Client: How does a small helical binder grip a surface where greasy side chains sit among charged ones? The target is an aspartyl protease from Bacteroidota: MGMIYAEIELKNYEDLMFVKRNMIGQEEVRQMRVNMLVDSGSYYLVINENIQAILQLPVLRKERFRLANDSAEEHAIVGPVQVKFGEKTASCDAILLPGDCEPLLGAIPMEALDVLIHPQRQELILNPELRKGRYI
The starting minibinder is: DGELEELEEEFFDLGREFFRMLRRAGIEEYRDEGFAELYQEIMREIYEAFRYSDEGDPEGLREAVRDLREAMKKLEEFLEERRRRQ

The predicted pose of the binder on its target:
């Protein structure tokens, strides 16, 4: 089984809110497409400093994480971030890791997007829609 | 109501000004805890102003706009002080 990557569109959520309220134009939304490692064994959305330089997400809090050498490091939690895969969007927070660490799409954003890993094709896919409702 | 419309216009102008201020901030500012606190204070006031505007409540909106202006002044002073220390 090889590594699974997916192209995820990331947008600064508060920029989108300001577009909706006509305070800024659509071209002012800070955003990028990122080829993310799909890792359902990880919990969070993870971004690096190169991504943050473009998105400029606000720091929401700092959290402590245990490292392999049994020490702890403090990392910023930034967001909200709009994540998009295909037609699906969701919002979540992200862990900002230093340098050019590989960006990860963990279980929380995967569940929010309602996406699956296709077992034979080894790729991220949208969960098939089972019905459409007029009321929605 | 003319007062609600004037307050809403003032609010939208402040929101646009806030985003112009943010364009001058970079990754160093976004790492700074003081900047983060001011950013969150401003966003709280912006969300309150949205709520009062949506409710059509000019008294609430006036208070939110006043508080937003005060918070934005703090951010402007913060950014000016950082530039002078260079």
């Amino acid at each position: 089984m090889g590594m699974i990557y997916a192209e995820i569109e990331l947008k600064n959520y508060e920029d989108l809110m300001f577009v909706k309220r006509n305070m800024i134009g659509q071209e002012e939304v800070r955003q990028m497409r990122v080829n993310m490692l799909v890792d359902s064994g990880s919990y969070y959305l993870v971004i690096n400093e190169n991504i943050q330089a473009i998105l400029q997400l606000p720091v929401l809090r700092k959290e402590r994480f245990r490292l392999a050498n049994d020490s702890a490091e403090e990392h910023a939690i930034v967001g909200p971030v709009q994540v998009k895969f295909g037609e699906k969007t969701a919002s979540c927070d992200a862990i900002l890791l230093p340098g050019d660490c590989e960006p990860l799409l963990g279980a929380i954003p995967m569940e929010a997007l309602d996406v699956l890993i296709h077992p034979q094709r080894q790729e991220l896919i949208l969960n098939p829609e089972l019905r459409k409702g007029r009321y929605i | 109501d003319g007062e609600l419309e004037e307050l809403e216009e003032e609010f939208f102008d402040l929101g646009r000004e806030f985003f112009r201020m943010l364009r001058r901030a970079g990754i160093e500012e976004y790492r700074d805890e003081g900047f983060a606190e001011l950013y969150q204070e401003i966003m709280r006031e912006i969300y309150e102003a949205f709520r009062y505007s949506d409710e059509g409540d000019p008294e609430g909106l006036r208070e939110a706009v006043r508080d937003l202006r005060e918070a934005m002044k703090k951010l402007e002073e913060f950014l000016e002080e950082r530039r002078r220390r260079q």

Consultant: It has to cover the nonpolar patches while leaving polar groups a partner or access to water. At the start, binder Phe11, Phe12 and Phe50 gather around target Met23, while binder Arg31 and Asp54 pair with target Glu49 and Arg21. All structures and binding outcomes here are computed by a prediction model, not measured.

Client: What does Gly26→Gln do, in the binder loop after helix 1?

Consultant: Predicted binding is essentially unchanged, so glycine stays. It only grazes target Gln56, and the longer glutamine finds no lasting partner.

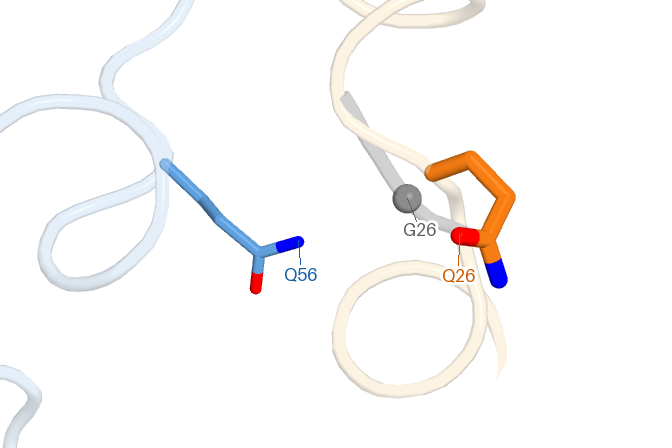
Gly26→Gln beside target Gln56, with the old residue gray, the new one orange and the target blue. Dashes in these pictures mark polar contacts in a single prediction; the discussion ignores those that don't recur across predictions.

Client: And Met43→Phe, in helix 3?

Consultant: That is expected to hurt. Methionine rests against target Glu14 and Phe18. A rigid ring may not fit there, but the design has no reliable modelled placement to confirm this.

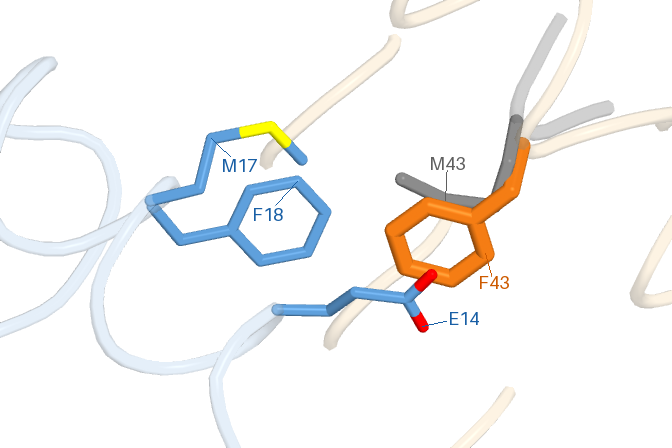
Met43→Phe with target Glu14, Met17 and Phe18.

Client: What about Gly15→Leu, in helix 1?

Consultant: The calculation strongly disfavors it. Glycine sits just within reach of target Phe18 and Met23, perhaps leaving no room for a side chain. The leucine complex is too uncertain to interpret.

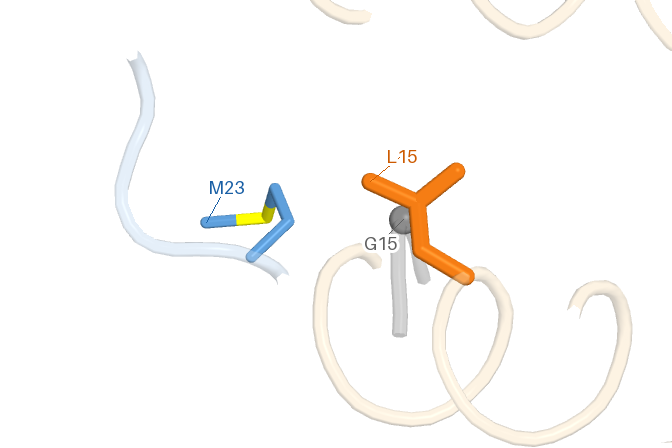
Gly15→Leu with target Met23.

Client: One turn along, Phe19→His?

Consultant: This design is predicted to bind better and becomes the running best. Phenylalanine lies against target Ile24, whereas histidine contacts both Ile24 and target Phe18. A smaller, polar ring plausibly suits a greasy patch bordered by charges.

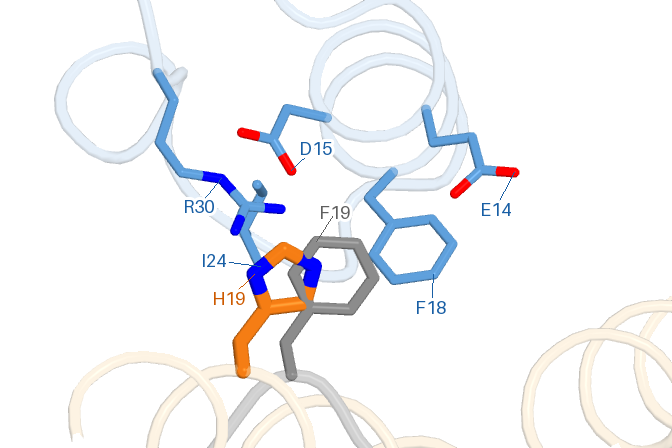
Phe19→His with target Glu14, Asp15, Phe18, Ile24 and Arg30.

Client: Keeping that, how does Phe12→Ile fare in helix 1?

Consultant: It is predicted to boost binding greatly, and is carried forward. Phenylalanine leans on target Met23, while isoleucine only brushes target Arg21, Asn22 and Met23. Binder Arg16 gains a hydrogen bond to the target Asn22 backbone, although binder Ile46 loses its packing against target Phe18. Less bulk may let the helix settle against this target loop.

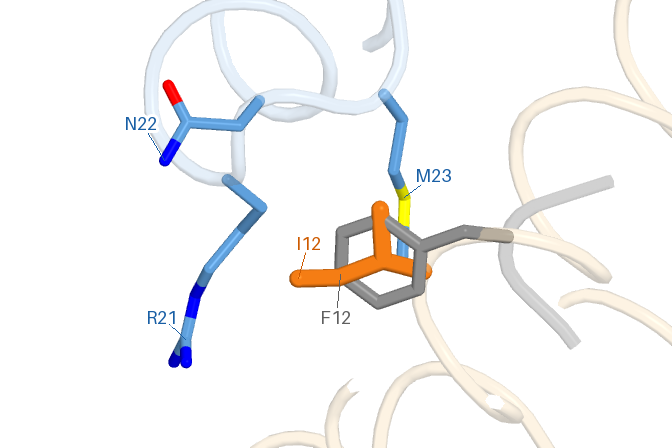
Phe12→Ile with target Arg21, Asn22 and Met23.

Client: And Phe50→Leu, in helix 3?

Consultant: It is predicted to bind much worse. The ring covers target Arg21 and Met23; leucine keeps Arg21 but trades Met23 for target Met17. Binder Tyr39 also stops nestling against target Glu14. A broad aromatic face probably spans these long side chains better.

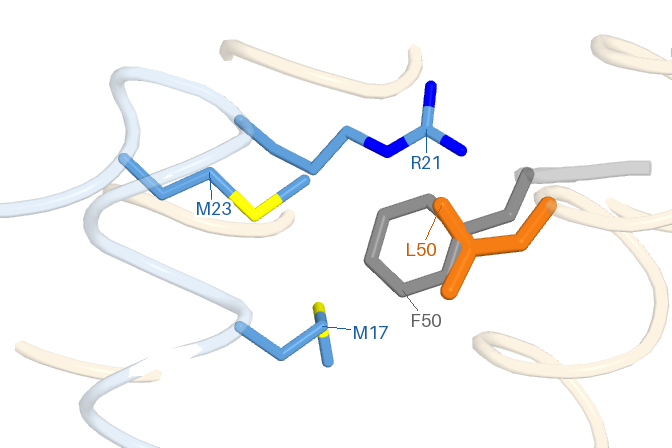
Phe50→Leu with target Met17, Arg21 and Met23.

Client: What happens with Arg31→Phe, in helix 2?

Consultant: The mutation is predicted to diminish binding. The ring reaches target Val59, Ala76 and Leu96, but the salt bridge to target Glu49 disappears, as does binder Gln40's hydrogen bond to the Val59 backbone. The new nonpolar contact apparently cannot repay those losses.

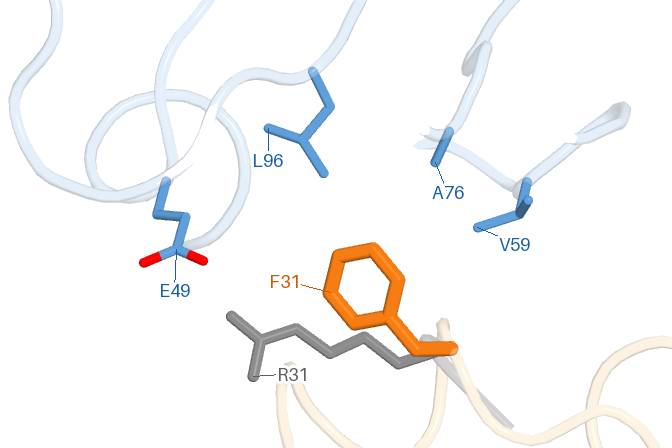
Arg31→Phe with target Glu49, Val59, Ala76 and Leu96.

Client: Ala36→Ile, in helix 3?

Consultant: The calculation is indifferent, so alanine stays. Isoleucine turns a glancing contact with target Val59 into fuller packing, with no evident benefit.

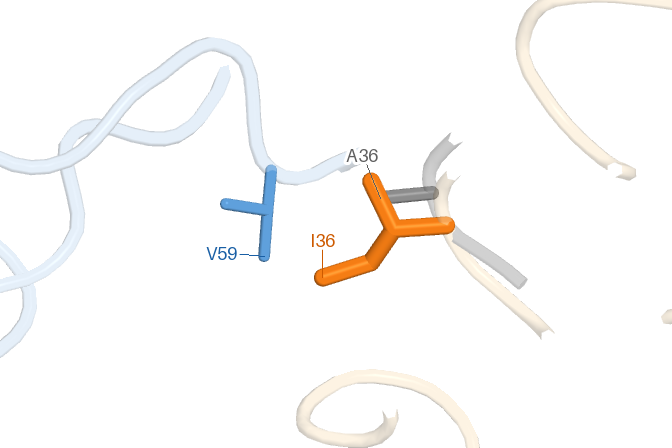
Ala36→Ile with target Val59.

Client: Back in helix 1, what about Ile12→Val?

Consultant: Expected binding is about level, and the running best keeps isoleucine. Valine settles against target Met23, which isoleucine only skims, while binder Tyr39 loses its packing with target Glu14. Either branched, nonpolar side chain seems acceptable.

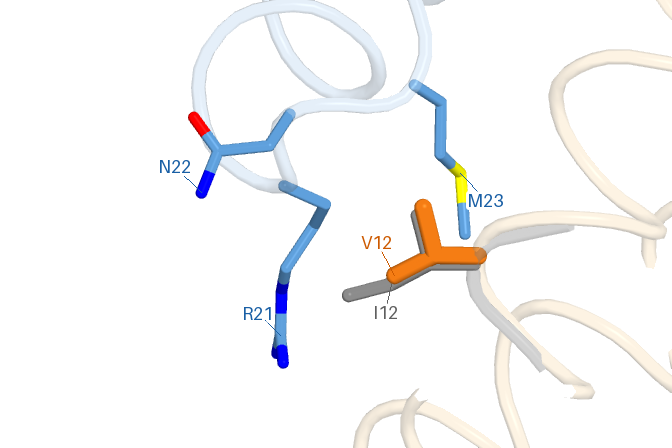
Ile12→Val with target Arg21, Asn22 and Met23.

Client: And Met43→Glu, in helix 3?

Consultant: It is expected neither to help nor to hurt, so methionine remains. Glutamate still lies against target Glu14, bringing two negative charges together, and gives up target Phe18. The contacts do not explain why this is tolerated.

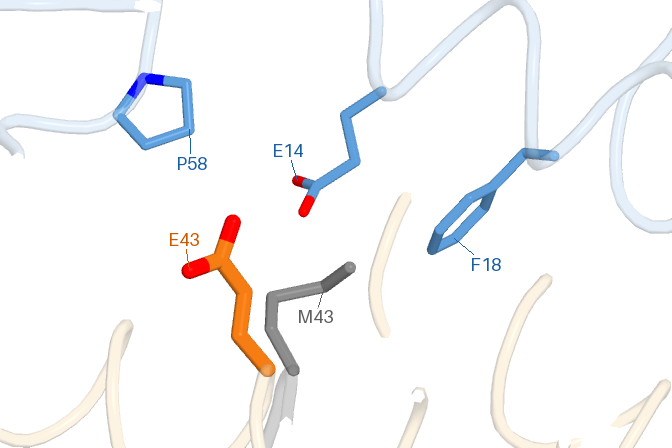
Met43→Glu with target Glu14, Phe18 and Pro58.

Client: How about Ile12→Asn?

Consultant: That is heavily disfavored by the calculation. Like isoleucine, asparagine lightly touches target Arg21 and Met23, so the contacts say little. Taken with phenylalanine and valine, it suggests that this position prefers a side chain both compact and nonpolar.

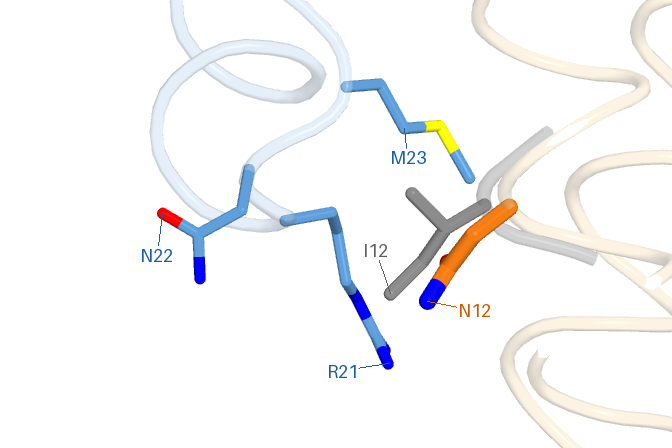
Ile12→Asn with target Arg21, Asn22 and Met23.

Client: What does Glu29→Tyr do, in helix 2?

Consultant: It is expected to hurt badly. Glutamate has no persistent target partner, and tyrosine adds a hydrogen bond to target Arg30. However, hydrogen bonds present in the running best vanish: binder His19 to target Asp15, and the binder Ala25 backbone to target Gln56. The new contact may pull its surroundings out of alignment.

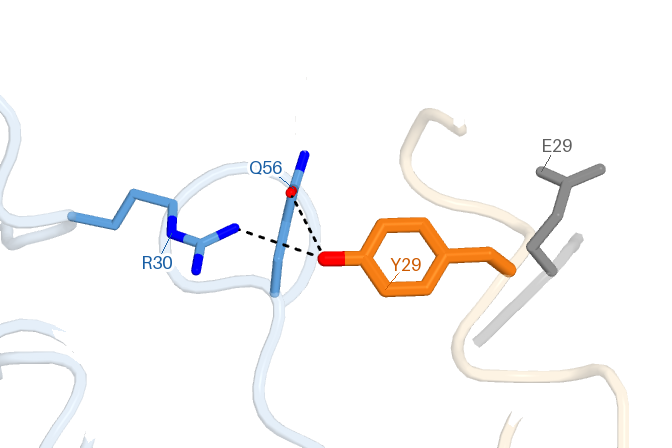
Glu29→Tyr with target Arg30 and Gln56.

Client: Ile46→Leu, in helix 3?

Consultant: This design is predicted to bind worse. Leucine presses on target Phe18, which isoleucine hardly reaches, but binder Met43 loses that ring and binder Gln40 loses its bond to the target Val59 backbone. Moving the branch point may displace the neighbours.

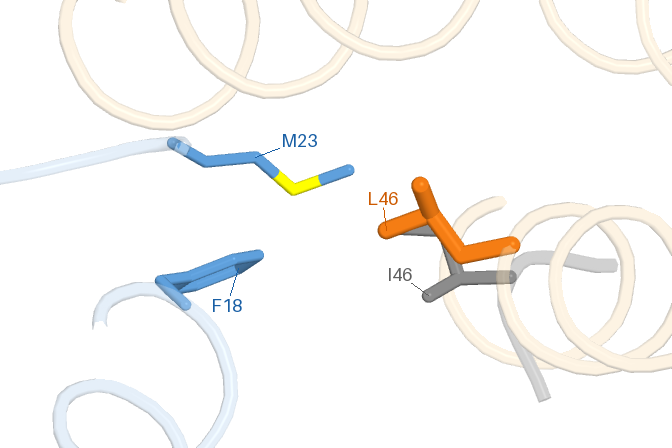
Ile46→Leu with target Phe18 and Met23.

Client: And Tyr39→Ile, in the same helix?

Consultant: Binding is predicted to diminish sharply. Tyrosine hydrogen-bonds to target Glu14 and lies against both it and target Pro58. Isoleucine holds neither, presumably because it lacks the reach and the hydroxyl.

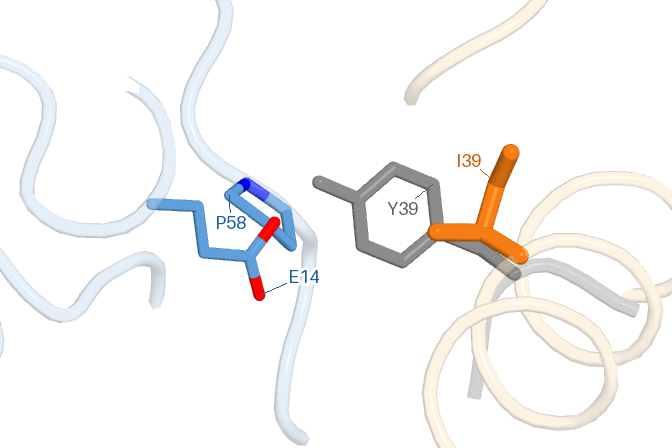
Tyr39→Ile with target Glu14 and Pro58.

Client: What about His19→Lys, in helix 1?

Consultant: The calculation disfavors it by a wide margin. Lysine keeps contact with target Phe18 and Ile24 and replaces the hydrogen bond to target Asp15 with a salt bridge. But its charge approaches target Arg30, and the binder Ala25 backbone lets go of target Gln56. Repulsion may outweigh the new pairing, a cost that a mostly neutral histidine would avoid.

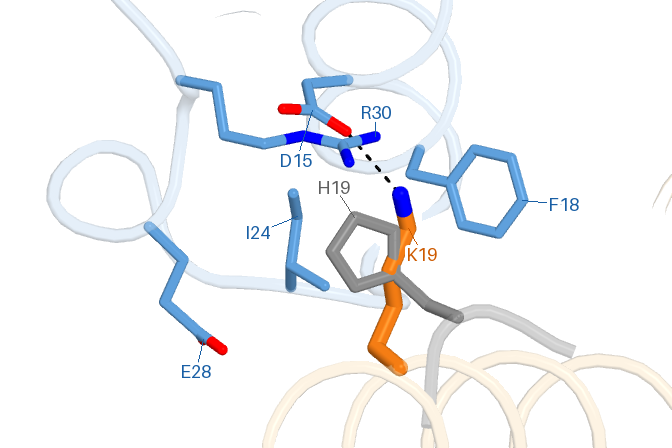
His19→Lys with target Asp15, Phe18, Ile24, Glu28 and Arg30.

Client: Ile27→Glu, in helix 2?

Consultant: Much worse binding is predicted. Isoleucine sits against target Ala53, which glutamate scarcely meets. Binder Ala25 loses its bond to target Gln56, and binder Arg31 its salt bridge to target Glu49. A charge in this nonpolar spot probably unsettles the whole segment.

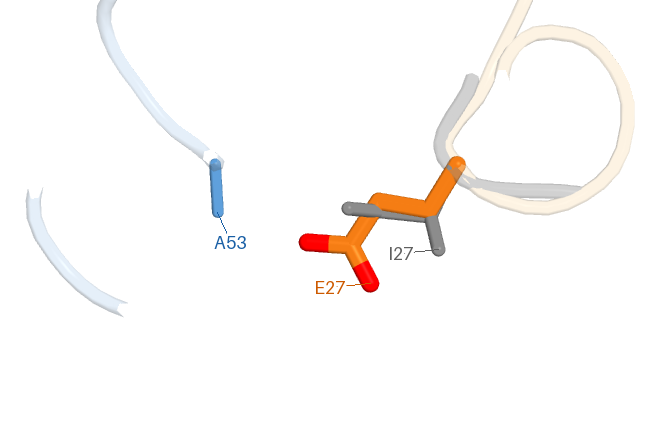
Ile27→Glu with target Ala53, the old binder laid onto the new pose.

Client: How does Arg23→Val fare, in helix 1?

Consultant: It is expected to help, and joins the running best. The arginine, initially paired with target Glu28, by now only grazes it. Valine rests on target Arg30, and its backbone hydrogen-bonds to target Gln56. Binder Arg16 and His19 gain bonds to the backbones of target Met23 and Glu28, though binder Gln40 loses its bond to target Val59. A short, nonpolar side chain may let helix 1 sit closer.

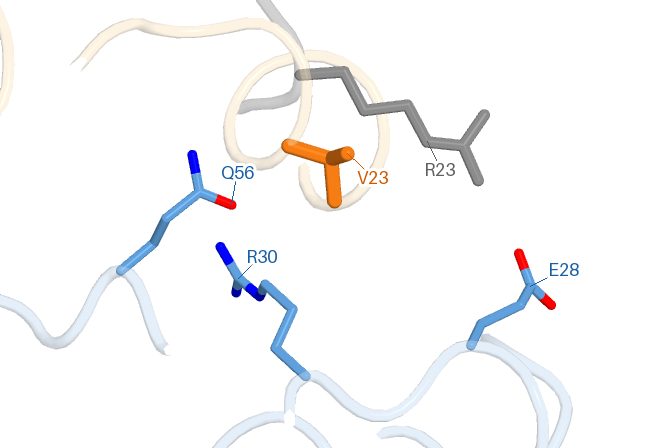
Arg23→Val with target Glu28, Arg30 and Gln56.

Client: And Val23→Gln at that position?

Consultant: It is disfavored by the calculation, so valine stays. Glutamine keeps no stable hold on target Arg30 or Gln56. Binder Tyr30 gains contact with target Pro58, but binder His19 loses target Glu28 and the binder Leu22 backbone loses Gln56. As with arginine, a long polar side chain seems a poorer fit.

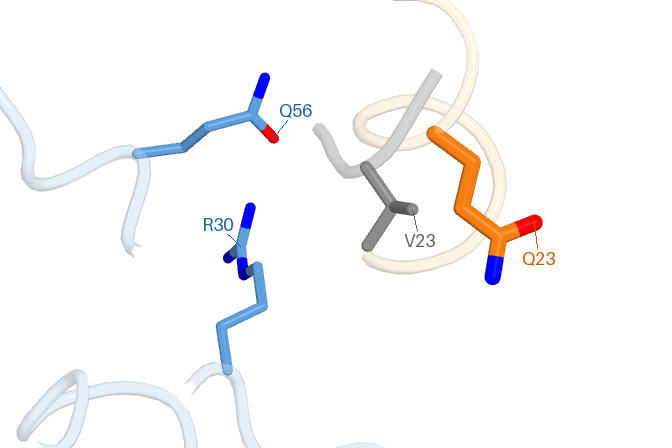
Val23→Gln with target Arg30 and Gln56.

Client: Which design comes out best overall?

Consultant: Phe12→Ile + Phe19→His + Arg23→Val, which is predicted to bind far better than the start. Its sequence is: DGELEELEEEFIDLGREFHRMLVRAGIEEYRDEGFAELYQEIMREIYEAFRYSDEGDPEGLREAVRDLREAMKKLEEFLEERRRRQ

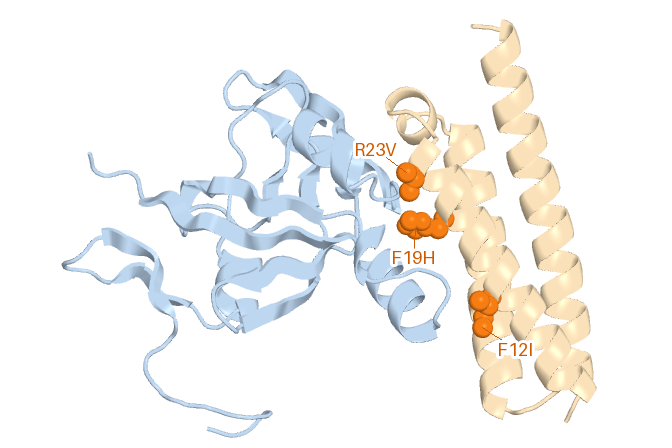
The final complex, with the target pale blue, the binder pale orange and the mutated side chains as orange spheres.

Client: So what does this target want from a binder?

Consultant: On binder helix 1, the predictions favor modest size: isoleucine or valine at 12 beside target Met23, glycine at 15, and valine at 23 against target Arg30. At 19 they favor histidine, which can both lie against target Phe18 and Ile24 and hydrogen-bond to target Asp15.

Elsewhere they favor keeping the binder's nonpolar Ile27 by target Ala53, its positive Arg31 opposite target Glu49, and its aromatic Tyr39 and Phe50 against target Glu14 and Met23, respectively. Backbone hydrogen bonds to target Gln56 also seem worth protecting, since several disfavored designs lose one.

In the binder, they argue against leucine at 15, 46 or 50, phenylalanine at 43, tyrosine at 29, polar side chains at 12 or 23, lysine at 19 and glutamate at 27. An added contact often brings no predicted gain when neighbouring interactions are lost along with it.